Researcher: The binder covers a patch of guanylate kinase from Pilimelia terevasa made up of a loop, an exposed strand and the helix that follows.

Target: MPALVLYGAPAAGKDTVTDALKRISPRYSLFPRLKVGPGKTAGYRMSSEAAIEALRAAKEIVWENRRYAALYAIDRPMLDMMLTKGNIPILHMGQPEGIEAVVRHVGPKRCVVVHLWCARVEAIRRLKLRDSVSVAARLKAWDDTPEILSPCLRIDTGVTKPPVTAALIHAQMPDHRRDGALAPPMPG

Starting minibinder: MDEEWEVDDPAALRKLNAKHGQPIYITDSEPEETDDKLTARVEFIVKTKGGEESKNVAILNLSALR

How do they meet?

Modeller: The binder's I24 and I26 pair through backbone hydrogen bonds with the target's C152, R154 and D156. Binder P23 rests on the loop, while P10 and R14 hold target Q172 in the helix. Residues named here with numbers above 100 are the target's, and the rest are the binder's. All these structures and binding outcomes are computed, not measured.

Researcher: What do I26H and L65T do?

Modeller: Predicted affinity is lower than for the start. H26 loses the pairing with R154 and D156 and meets V159 instead, while T65 lets go of the target helix. The binder shifts, and P10 and R14 lose their hydrogen bonds to Q172.

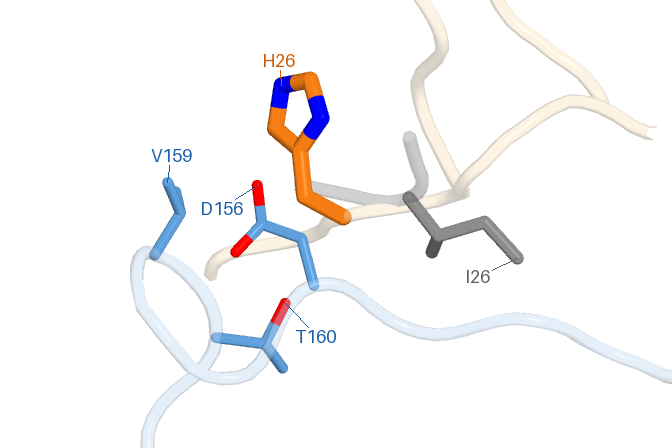
I26H near target D156, V159 and T160, with the old binder laid onto the new pose (old side chain gray, new orange, target blue). The close-ups each come from a single predicted structure, whose polar contacts are dashed; the description keeps to bonds found in a majority of the models.

Researcher: And L13E with R14S?

Modeller: This mutant is predicted to bind more weakly than the start. R14 packed against Q172 and P174 and hydrogen-bonded to Q172, but neither new residue keeps a steady contact, and the pose moves. Serine is probably too short to replace arginine.

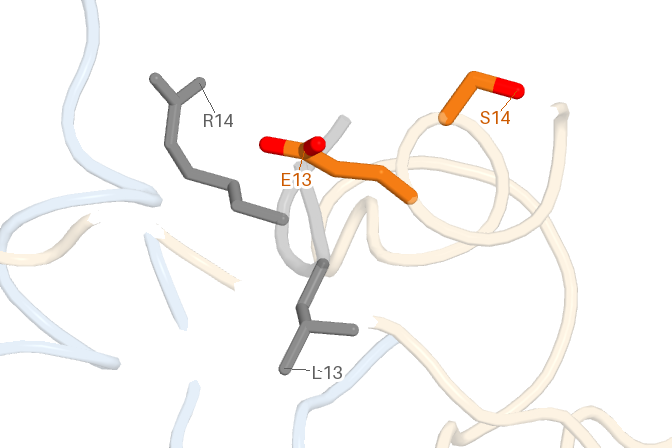
R14S and L13E, with the old binder laid onto the new pose.

Researcher: What about A18E and S29A?

Modeller: Predicted affinity is higher, so both edits carry forward into the best design so far. The contacts don't explain why: position 18 has no steady partner either way, and A29, like the serine, only grazes T160, V164 and L168.

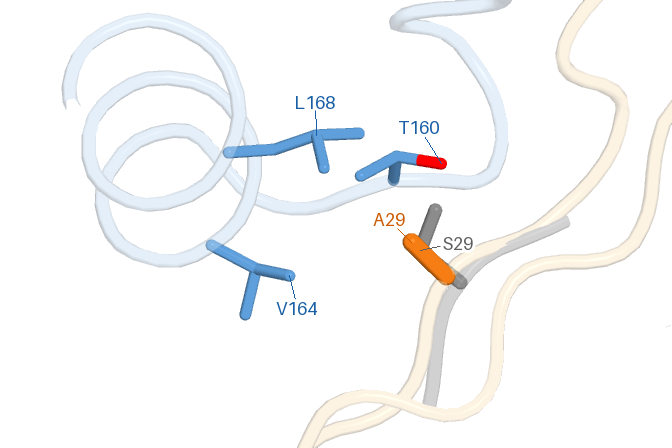
S29A beside target T160, V164 and L168.

Researcher: How do G21M and I26W compare with that design?

Modeller: They score far below it in predicted binding. M21 loses glycine's light touch on the target loop. W26, like histidine, gives up its strand pairing for V159, and the shifted binder loses hydrogen bonds to Q172. A ring may not fit where isoleucine meets I155.

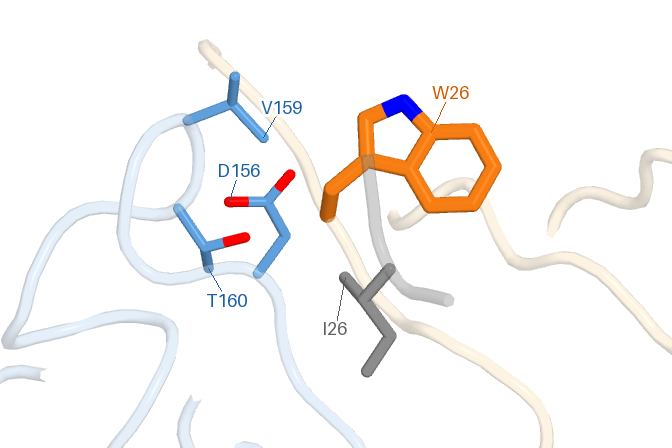
I26W near target D156, V159 and T160, with the old binder laid onto the new pose.

Researcher: What happens with A11F and L65F?

Modeller: The mutant is predicted to bind more weakly. Both rings gain contact over the old side chains, F11 along A171 to P174 and F65 with P163 and A167. However, L13 loses a backbone hydrogen bond to Q172 and V42 leaves L168, so the bulk may disturb the fit nearby.

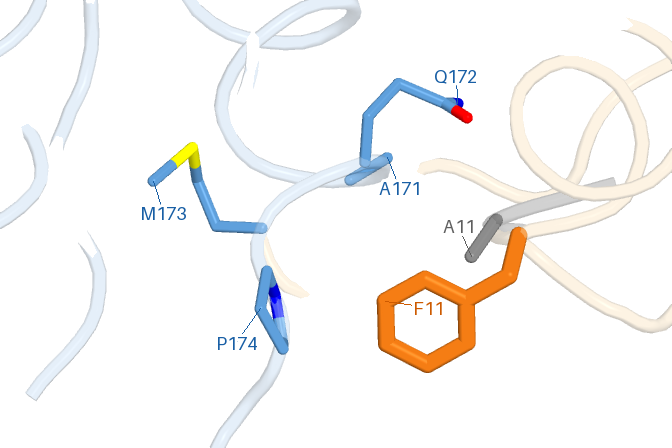
A11F beside target A171, Q172, M173 and P174.

Researcher: And A11S with L65H?

Modeller: Predicted affinity is about the same, and neither edit is kept. S11 brushes A171 and Q172 as alanine did. H65 loses leucine's faint contact with A167 and H170, which apparently matters little.

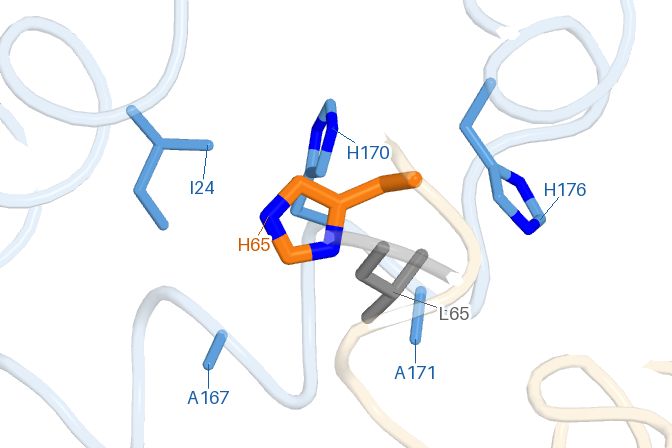
L65H near target A167, H170, A171 and H176.

Researcher: What do A11G and P23G give?

Modeller: Predicted affinity is much lower, and the binder has no reliable placement. P23 had lain against L149, S150 and C152. Glycine removes both that nonpolar ring and its restraint on the backbone, though A11G could also contribute.

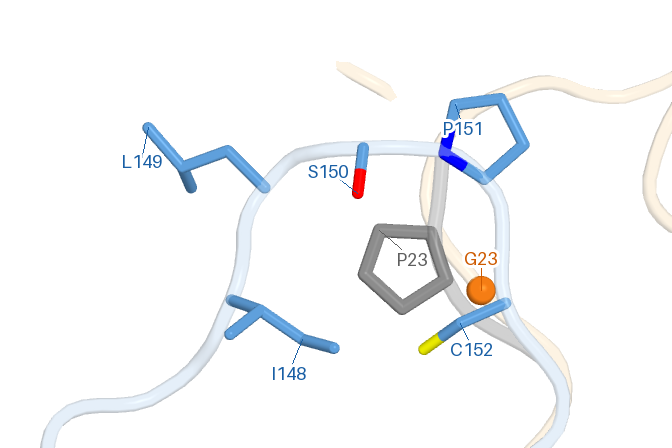
P23G beside the target loop from I148 to C152.

Researcher: How about P23V and P31D?

Modeller: This pair is predicted to bind far more weakly. V23 keeps L149 but loses S150 and C152, suggesting that proline's shape matters. D31 still meets V164, but puts a charge against a nonpolar side chain, which may also cost something.

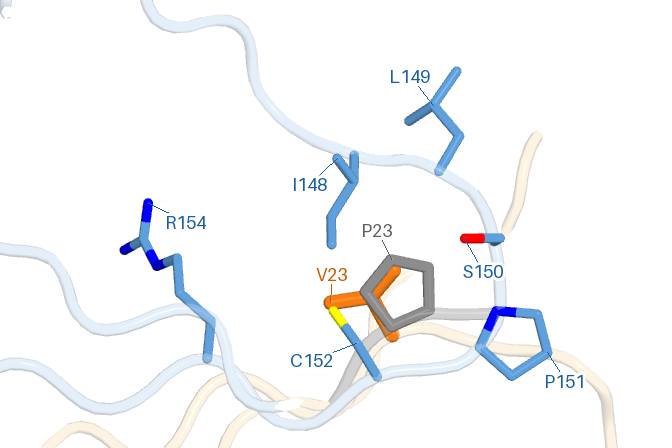
P23V beside target I148 to C152 and R154.

Researcher: What of G21Y and Y25F?

Modeller: In predicted binding they score far below the best design so far. Y21 presses on P151, which glycine only grazed, and F25 adds W117 and D156 to its contact with R154. Yet P23 loses S150, and L13 its hydrogen bond to Q172. The loop may need glycine's flexibility, although Y25F cannot be cleared.

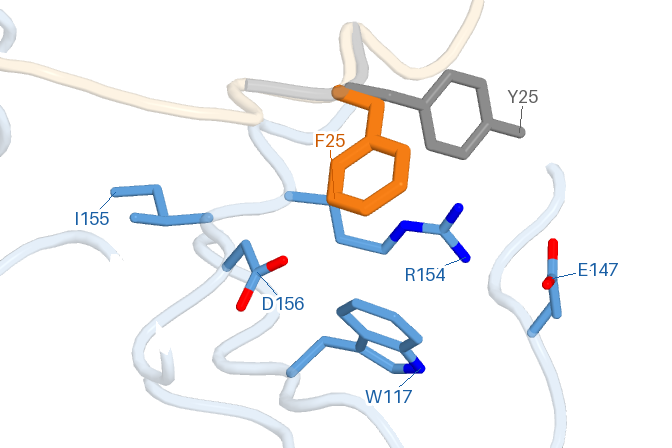
Y25F among target W117, E147, R154, I155 and D156.

Researcher: And N17S with D28N?

Modeller: The mutant is predicted to bind more tightly and becomes the best design so far, keeping both edits. S17 sheds asparagine's packing on P151 to L153 but retains the hydrogen bond to C152's backbone. N28 settles against V159, which aspartate only brushed. R14 gains V112, I26 gains L153 and A29's backbone bonds to T160, though L13 loses its bond to Q172. A smaller residue and one less charge may let the strand seat more closely.

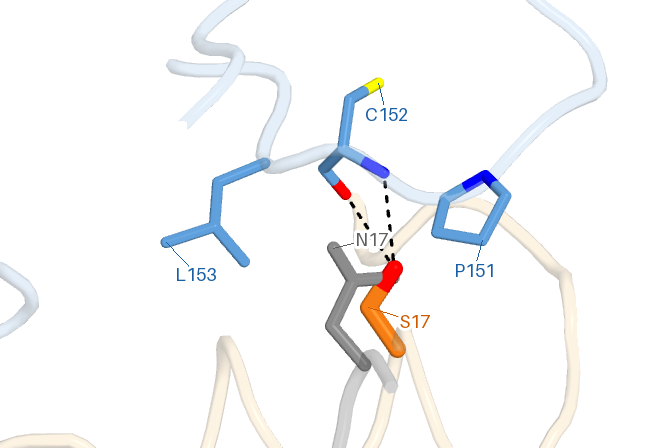
N17S beside target P151, C152 and L153.

Researcher: From there, what do A12G and L13F do?

Modeller: Predicted affinity is lower. G12 still only skims Q172. F13 makes firmer contact than leucine with L153 and Q172, but I24 and I26 both lose L153. The ring may crowd them out, or glycine may loosen the binder's helix.

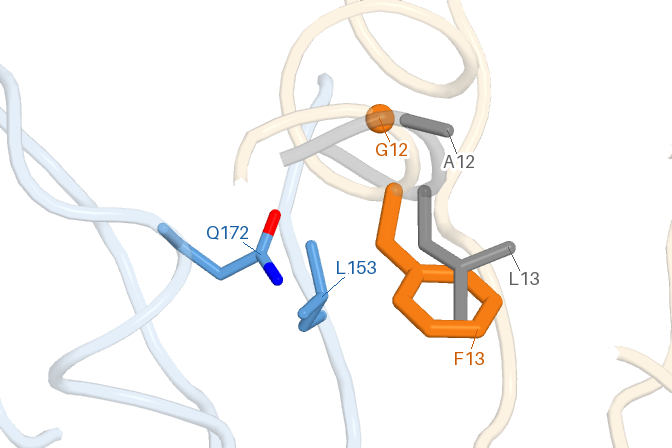
L13F and A12G near target L153 and Q172.

Researcher: What about A11S with A64I?

Modeller: Predicted binding is essentially unchanged, so neither is adopted. Serine sits against Q172 as alanine did, and position 64 has no steady target contact with either side chain.

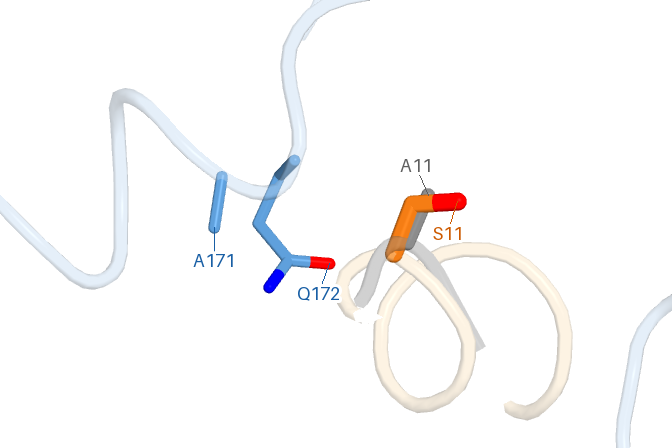
A11S beside target A171 and Q172.

Researcher: How do S17I and P23N fare?

Modeller: They are predicted to bind much more weakly. I17 swaps the hydrogen bond to C152 for packing on P151 to L153. N23 makes the opposite trade, giving up proline's packing for hydrogen bonds to C152 and R154. P10 also loses its bond to Q172. Each site seems to prefer its earlier chemistry, though the effects aren't separated.

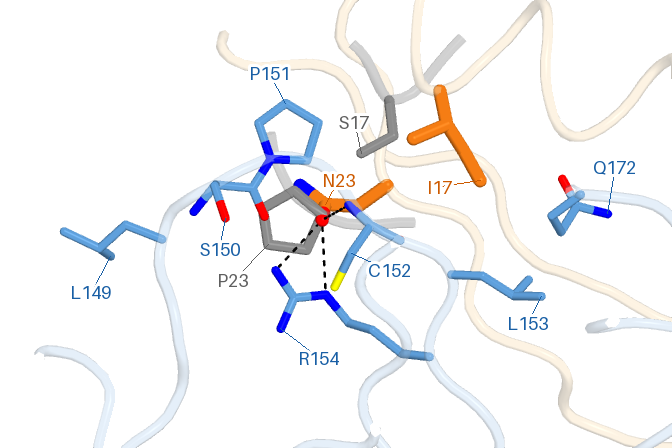
P23N and S17I near target L149 to R154 and Q172.

Researcher: And L13V with N28L?

Modeller: Predicted affinity is far lower. V13 still grazes L153 and Q172, and L28 meets V159 as asparagine did. P23 loses S150, but the contacts hardly account for so large a drop.

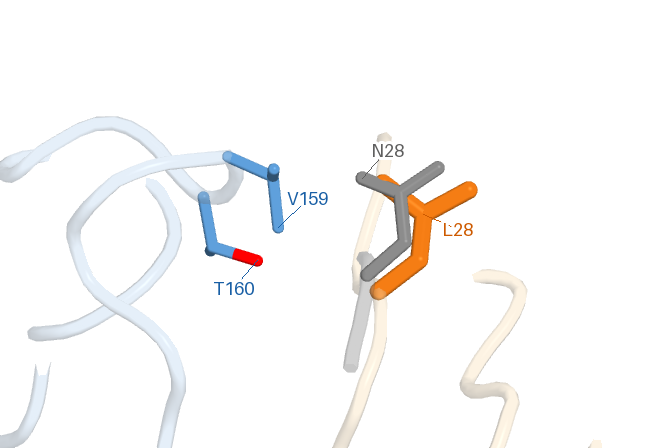
N28L beside target V159 and T160.

Researcher: What comes of I26V and T27G?

Modeller: The mutant scores about level in predicted binding, and the best design so far stays. V26 loses L153 but keeps I155 and the strand pairing, probably because valine is branched like isoleucine and suits a strand. Where threonine brushed D156 and V159, G27's backbone bonds to T160, while N28 loses V159.

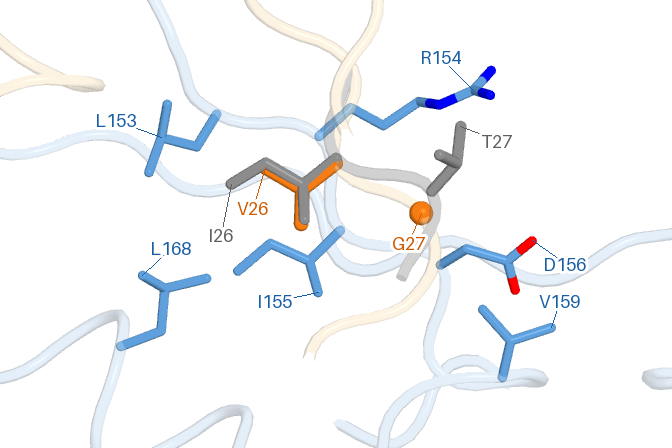
I26V and T27G near target L153 to D156, V159 and L168.

Researcher: What about A12D and R14I?

Modeller: It is predicted to bind more weakly. D12, like alanine, scarcely reaches Q172. I14 keeps V112, Q172 and its own backbone hydrogen bond, and adds L153, but cannot make arginine's side-chain bond to the Q172 backbone. That loss may explain the result, as may the new charge at 12.

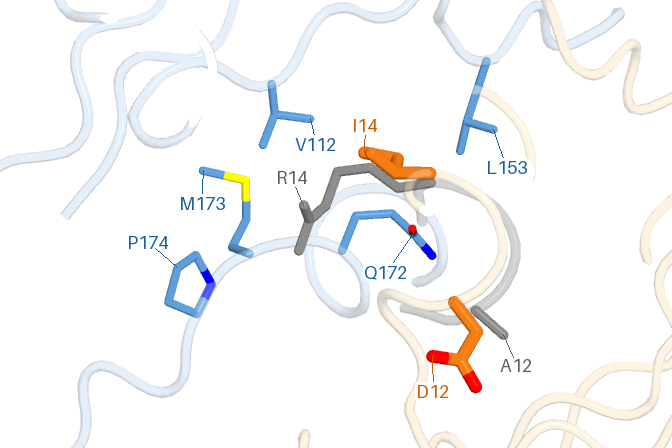
R14I and A12D near target V112, L153 and Q172 to P174.

Researcher: How do I24Y and N28L do?

Modeller: Predicted affinity is much lower, with no dependable pose. I24 had paired with C152 and R154 and rested on L153, where tyrosine may be too large. But N28L, at the V159 contact, was also in an earlier large loss, so tyrosine can't take all the blame.

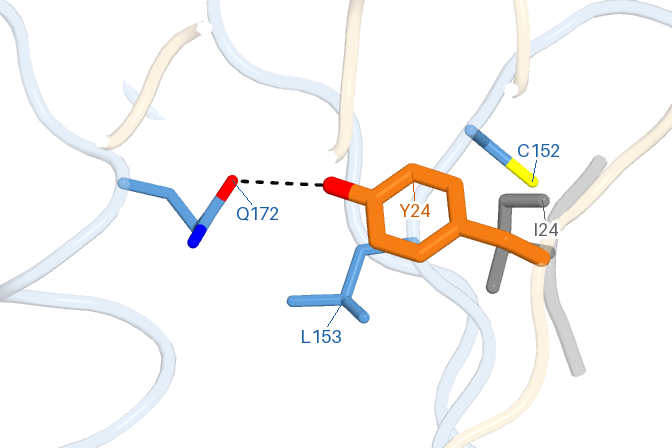
I24Y near target C152, L153 and Q172.

Researcher: And P23N with L65Q?

Modeller: This mutant is predicted to bind far more weakly. N23 bonds to the backbone of I148 and C152 instead of lying against the loop, and Q65 trades H170 for a light touch on A171. Since histidine was tolerated at 65, losing proline is the likelier cause.

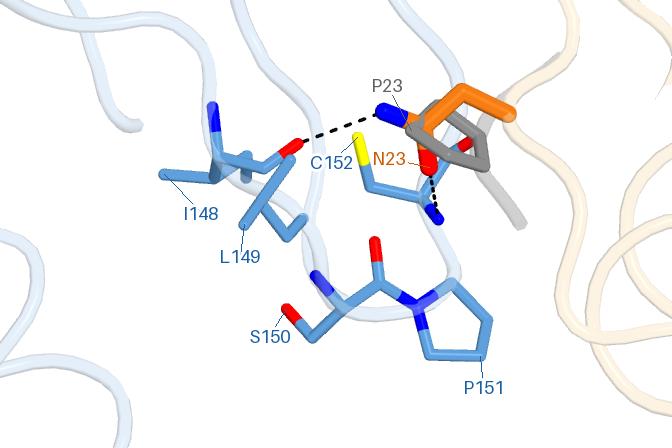
P23N beside target I148 to C152.

Researcher: Which design is best overall?

Modeller: The one carrying N17S, A18E, D28N and S29A. Its predicted affinity is far higher than the start's, and its interface is modelled with confidence.

Final design: MDEEWEVDDPAALRKLSEKHGQPIYITNAEPEETDDKLTARVEFIVKTKGGEESKNVAILNLSALR

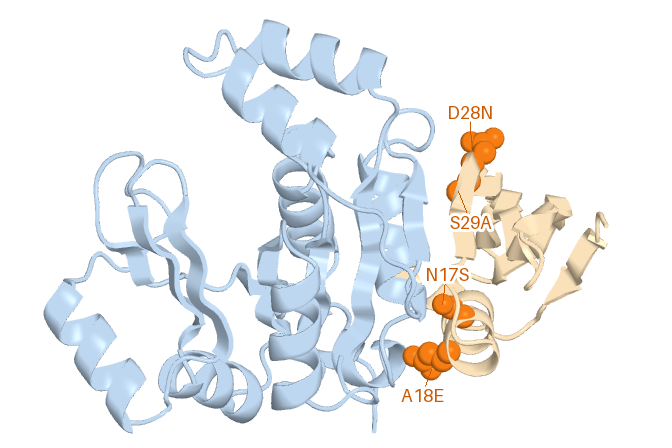
The final complex, target pale blue and binder pale orange, with side chains changed from the start as orange spheres.

Researcher: What does this target want from a binder?

Modeller: The predictions favor a strand paired with the target's C152, R154 and D156, with branched aliphatic side chains covering L153 and I155: isoleucine at binder position 24, and isoleucine or valine at 26. They favor proline at 23 against the loop, arginine at 14 reaching Q172, a small hydrogen-bonding residue at 17 for C152, and neutral, polar asparagine at 28 beside V159. Alanine or serine suits 11, and 64 seems tolerant.

They disfavor replacing P23, rings at 24 or 26, bulk at 21 and leucine at 28. Edits always came in pairs, so these preferences are inferences, firmest where a pattern repeats, as at 23. Extra contact is not enough if it displaces the strand packing or the hold on Q172.